A binder for this ferredoxin from Actinomycetes faces a mixed chemical problem: the site places hydrophobic side chains among acidic residues and exposed backbone. Covering the nonpolar parts is favorable, but any polar group that loses its water needs a new partner.

Target sequence: MAEPERWRVAVDRGVCIGSGLCAGTAPERFRLDAARQSHPVEPETEPADTVLAAAESCPVEAITITTADSGEPVFPPEE

Starting minibinder, 67 residues: SESVEAMVARKRGIVRRFVDDYIRDNLAKAGSPGARARVYREAEEYARMLYAAIEVAAERVRRRRAR

Modelled complex:
Amino acid sequence: MAEPERWRVAVDRGVCIGSGLCAGTAPERFRLDAARQSHPVEPETEPADTVLAAAESCPVEAITITTADSGEPVFPPEE
Amino acid sequence: SESVEAMVARKRGIVRRFVDDYIRDNLAKAGSPGARARVYREAEEYARMLYAAIEVAAERVRRRRAR
């Protein structure tokens, strides 16, 4: 099994303001629901620069990314 | 290790690019001076909201790092 570890993508509903920047940056990976909350299209995905860019674009940093099995932080980076 | 100031600047640049793209795309569809004025007004109001949100997020990060 030589596949890279997948990423788990989560959006904090208490923080998200429905800016739409994540969906504009990575439309195949994020969408806004009817309540104008961002949702990942799939909760786990292959590592991708576009997913990271979407998380980085969020003005309120509502998006977190961790490695799916080991739970290591991918975004935001550790201090 | 990005400084809070650099984070703010980066996010403001992203917001500005998205807002400018929105304006460009929607001006192309606007059929009257009133519709054009509305595009600018709504886009800039949205931009101001997002800039304010970035500052709130920046303050949260500053407080977290100060611990």

Every structure and binding effect here comes from computation rather than measurement.

Two binder helices meet the target, the first through R10, K11, I14 and F18, the second through residues from Y46 to R65. Each variant mutates the incumbent, the best binder so far, and is compared with it.

The first variant is K11M/Y46R/L50R/R60H. Binder K11 hydrogen-bonds to the backbone of target E56 and C58 and forms a salt bridge with E61. Binder Y46 and L50 rest against target S19, while R60 hydrogen-bonds to the backbone of target V60. The combination is predicted to impair binding severely. No reliable bound arrangement emerges, and the loss cannot be assigned to any one mutation.

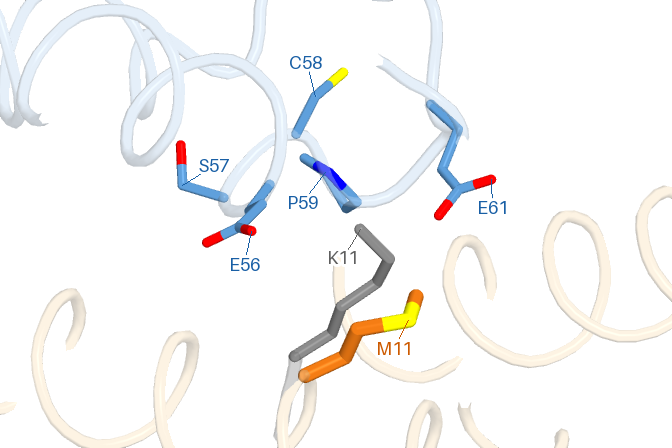
K11M overlaid on the earlier pose, with the old side chain gray, the new one orange, and target E56, C58, P59 and E61 among the blue residues. Each close-up shows one of several predicted models, with close polar atoms joined by dashes; the text counts only contacts that most of the models share.

K11R changes only that lysine, which also lies against target P59. It is predicted to impair binding, and the binder's placement becomes uncertain. Positive charge alone seems insufficient: arginine's broad, flat guanidinium may not fit where lysine's compact ammonium reaches both backbone and carboxylate.

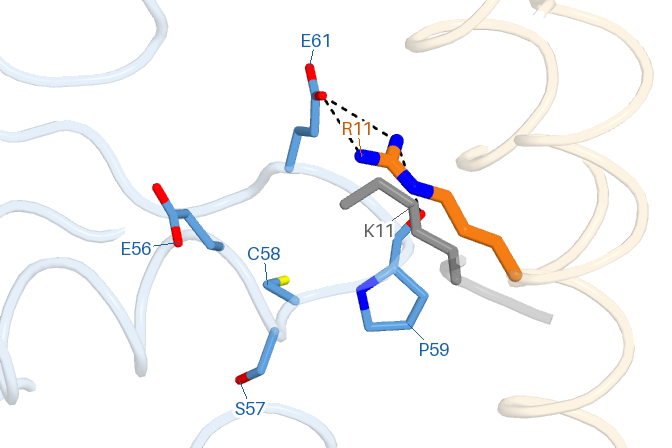
K11R beside target E56, S57, C58, P59 and E61.

A53G removes a methyl group on the second helix that grazes target I17, P59 and V60. This is predicted to improve binding, and the variant becomes the incumbent. The glycine only brushes P59 and V60. Since glycine usually costs helix stability, the gain may come from letting the helix settle more comfortably against the target loop.

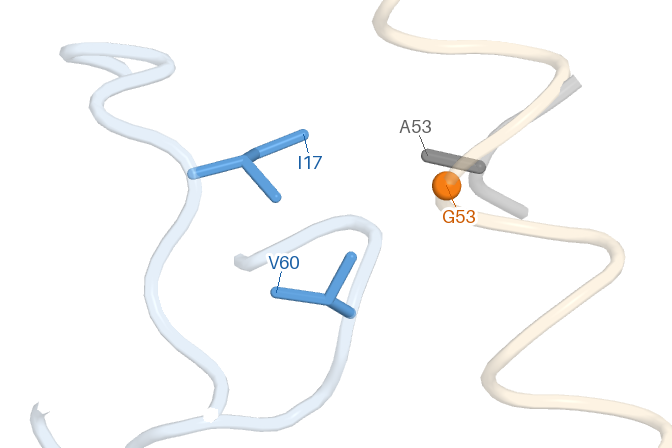
A53G with target I17 and V60.

I54M replaces the branched side chain resting on target P59 with a longer, flexible one. Binding is predicted to suffer, so isoleucine stays. Methionine still meets P59, and binder L50 even gains contact with target L21, so the contacts do not explain the loss.

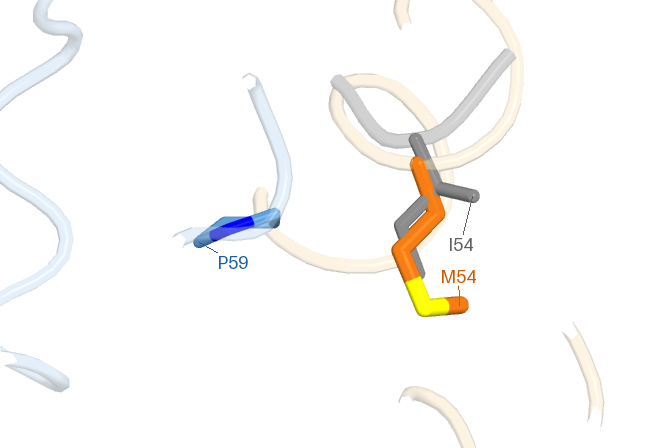
I54M next to target P59.

Y46Q exchanges a tyrosine that lies against target S19 and hydrogen-bonds to its backbone. The predicted impairment is large, with no dependable model of the complex. Glutamine can also hydrogen-bond, but probably lacks the reach and rigid packing surface of the phenol ring.

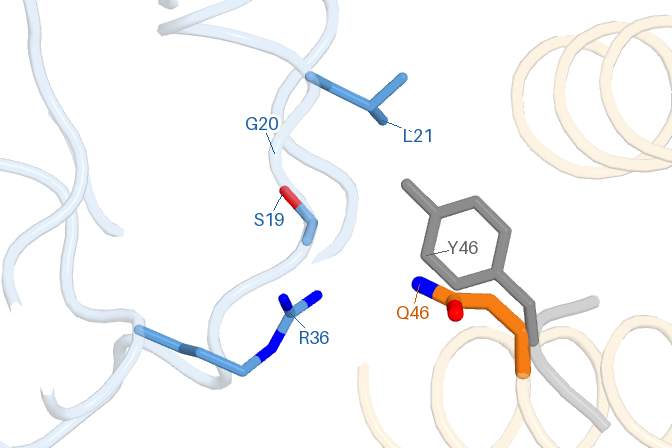
Y46Q near target S19, G20, L21 and R36.

K11L/F18L/M49L/I54L puts leucine at four positions. Besides the lysine and isoleucine already described, it replaces F18, which covers target L21 and G24, and M49, which skims target I17 and S19. These mutations are predicted to impair binding greatly, leaving the interface unresolved. Leucine cannot make the lysine's polar bonds, although any of the others could contribute.

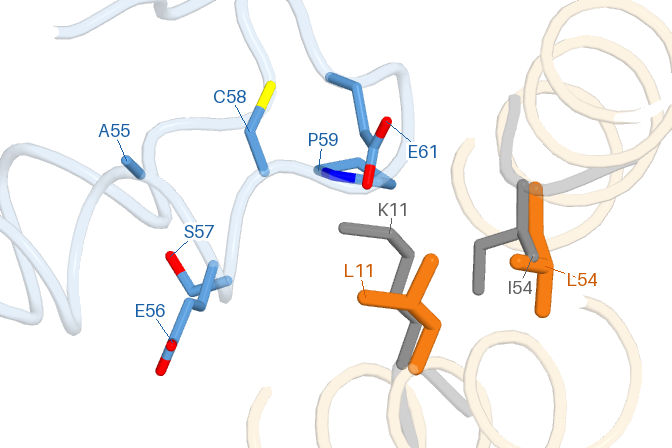
K11L and I54L overlaid on the earlier pose, with target A55 through P59 and E61.

L50F enlarges the leucine that touches target S19. The mutation is predicted to impair binding sharply, and the binder no longer docks convincingly. A rigid aromatic ring may need more room than this part of the interface offers.

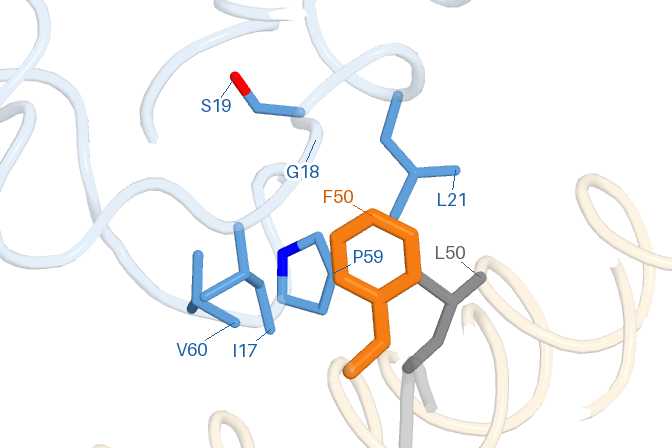
L50F among target I17, S19, L21, P59 and V60.

R10F/K11E/I14F/F18L rewrites the contact face of the first helix, including R10, which hydrogen-bonds to the backbone of target E56, and I14, which leans on target S57. Predicted binding falls steeply, and no trustworthy contacts remain to inspect. A glutamate facing acidic target E56 and E61 is a plausible liability, but it is not tested alone.

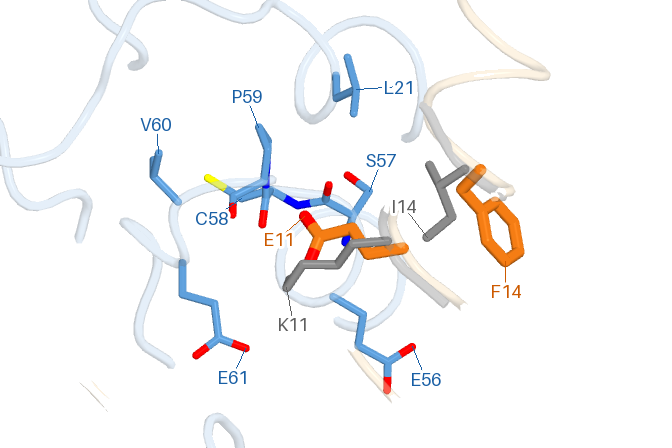
K11E and I14F overlaid on the earlier pose, with target L21 and E56 through E61.

F18N puts a small amide in place of the ring over target L21 and G24. Predicted binding is essentially unchanged, and the incumbent keeps phenylalanine. Asparagine still touches L21 while losing G24, which suggests that the full ring contributes little.

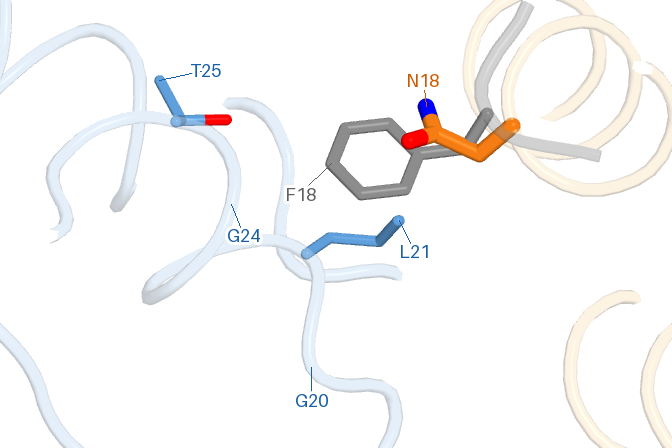
F18N facing target G20, L21, G24 and T25.

A57L extends a small side chain that sits against target V60. It is predicted to improve binding substantially and joins A53G in the incumbent. Leucine reaches both V60 and E61, probably burying nonpolar surface that alanine leaves open. Elsewhere, binder L50 picks up target L21, binder R10 trades its backbone hydrogen bond for a salt bridge with target E56, and binder K11 loses its packing against target P59.

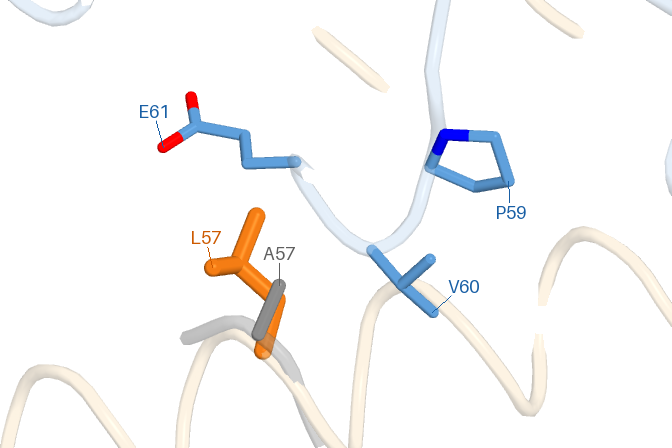
A57L alongside target P59, V60 and E61.

E42D shortens an acidic side chain on the second helix that has no lasting target contact. The prediction is about the same, and the mutation is not kept. Aspartate likewise stays clear of the target and preserves the charge.

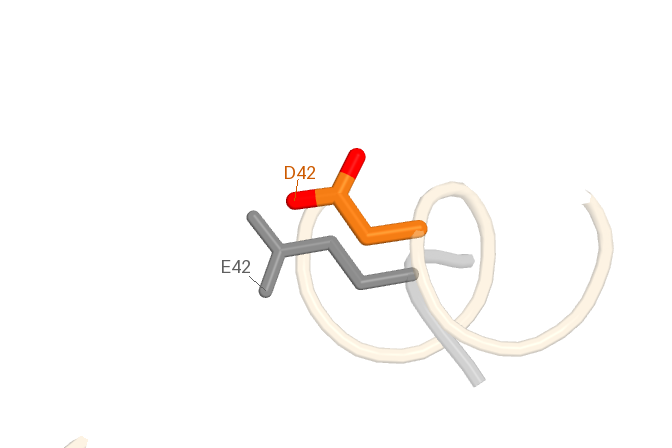
E42D, with no target residue near enough to draw.

Y46H/L50F/I54M/L57Y alters the stripe of the second helix that covers target S19, L21, P59, V60 and E61. The set is predicted to impair binding heavily, and its bound geometry is uncertain. L50F and I54M were each unfavorable alone, so this says little about the histidine or the new tyrosine.

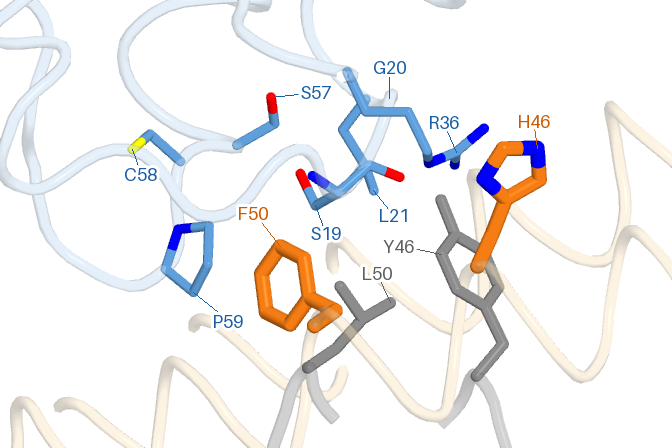
L50F and Y46H near target S19, G20, L21 and P59.

F18H/A37E/G53A/L57A restores both original alanines on the helix facing target V60. It also changes F18, now touching target L21, G24 and T25, and A37, which has no stable target partner. A large loss of binding is predicted, without a well-defined complex. Undoing two earlier gains is the simplest explanation, though the other mutations may add to it.

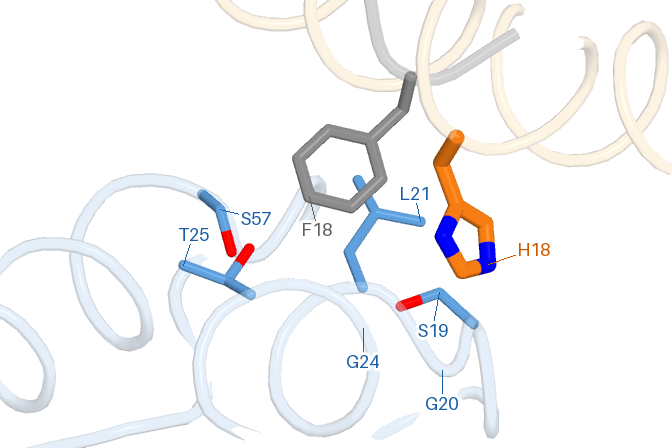
F18H near target L21, G24, T25 and S57.

G53V adds a branched side chain where glycine lightly contacts target I17, P59 and V60. This is predicted to impair binding strongly, and the binder finds no clear placement. With glycine preferred even to alanine, the likely lesson is that there is little room for a side chain here.

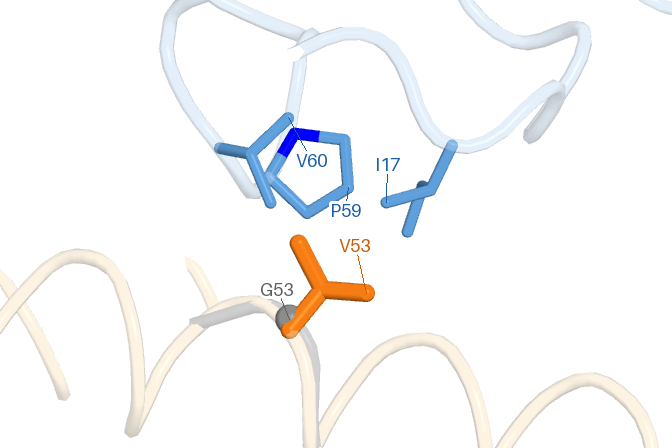
G53V overlaid on the earlier pose, with target I17, P59 and V60.

I54A trims the isoleucine on target P59 to a methyl group. Predicted binding is far poorer, and the docking becomes unreliable. Alanine presumably leaves a gap over the proline ring. Since methionine also falls short, shape seems to matter as well as size.

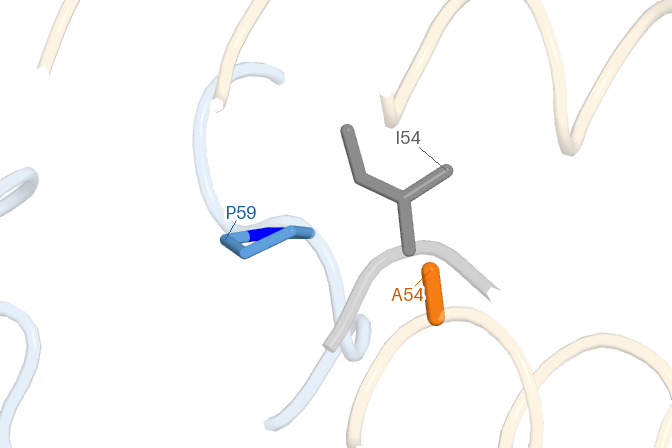
I54A beside target P59.

G13A/R17D/D21R/A47L changes three residues on the first helix and one on the second, none in steady contact with the target. Together they are predicted to improve binding, and all four enter the incumbent. The new side chains also stay off the target, but binder V15 now meets target L21. Greater helix stability or altered packing between the helices could be responsible, though no single mutation can take the credit.

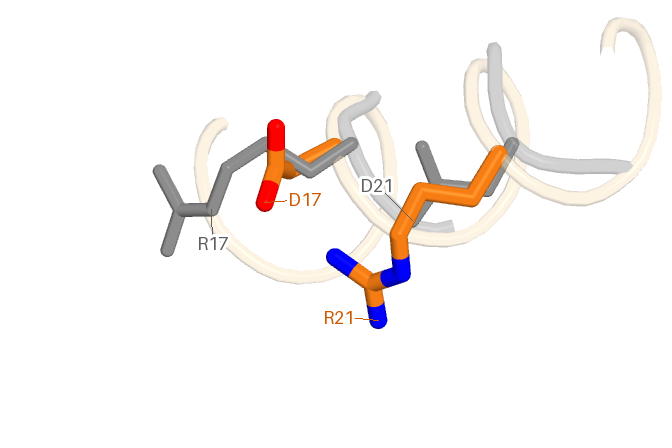
D21R and R17D, with no target residue close enough to show.

V39I adds one carbon to a second-helix residue with no persistent target contact. It is predicted to leave binding about where it was, so valine remains. Isoleucine stays outside the interface too, and binder Y46 regains packing against target S19 without evident benefit.

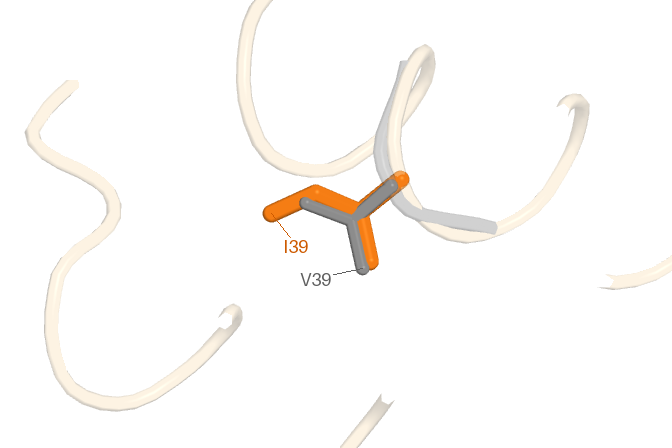
V39I, with no target residue within drawing range.

The best design overall is G13A/R17D/D21R/A47L/A53G/A57L. It has a confidently modelled interface and is predicted to bind far better than the start.

Final sequence: SESVEAMVARKRAIVRDFVDRYIRDNLAKAGSPGARARVYREAEEYLRMLYAGIEVLAERVRRRRAR

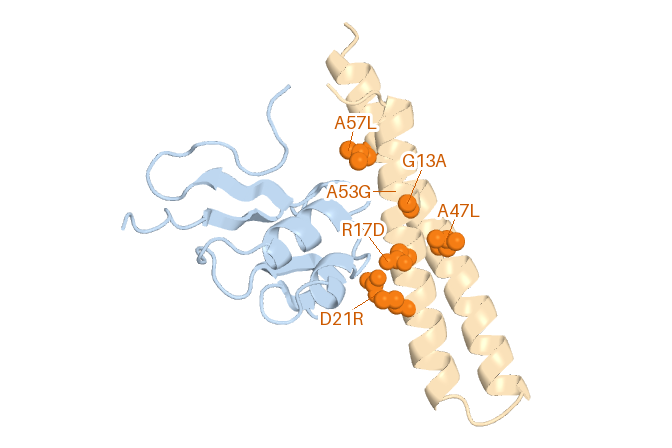
The final complex, with the target pale blue, the binder pale orange and the side chains that differ from the start as orange spheres.

The predictions favor a binder that fits closely around target residues E56 to E61. On the binder, that means lysine at 11 to reach the target's backbone and E61, glycine at 53 to leave room, isoleucine at 54 over target P59, and leucine at 57 across target V60 and E61. At the neighboring patch, they favor tyrosine at 46 to hydrogen-bond to the backbone of target S19 and leucine at 50 against target L21, while position 18 tolerates asparagine. The final model also has binder I14 on target S57, binder R60 bonded to the backbone of target V60, and binder R64 and R65 paired with target E79, although none of these is tested alone.

The changes to avoid are added bulk at 53, phenylalanine at 50, a smaller or more flexible side chain at 54, glutamine at 46, and even the seemingly conservative arginine at 11. Size has to be judged position by position: within one turn of helix, predicted binding gains from both removing a side chain and enlarging one.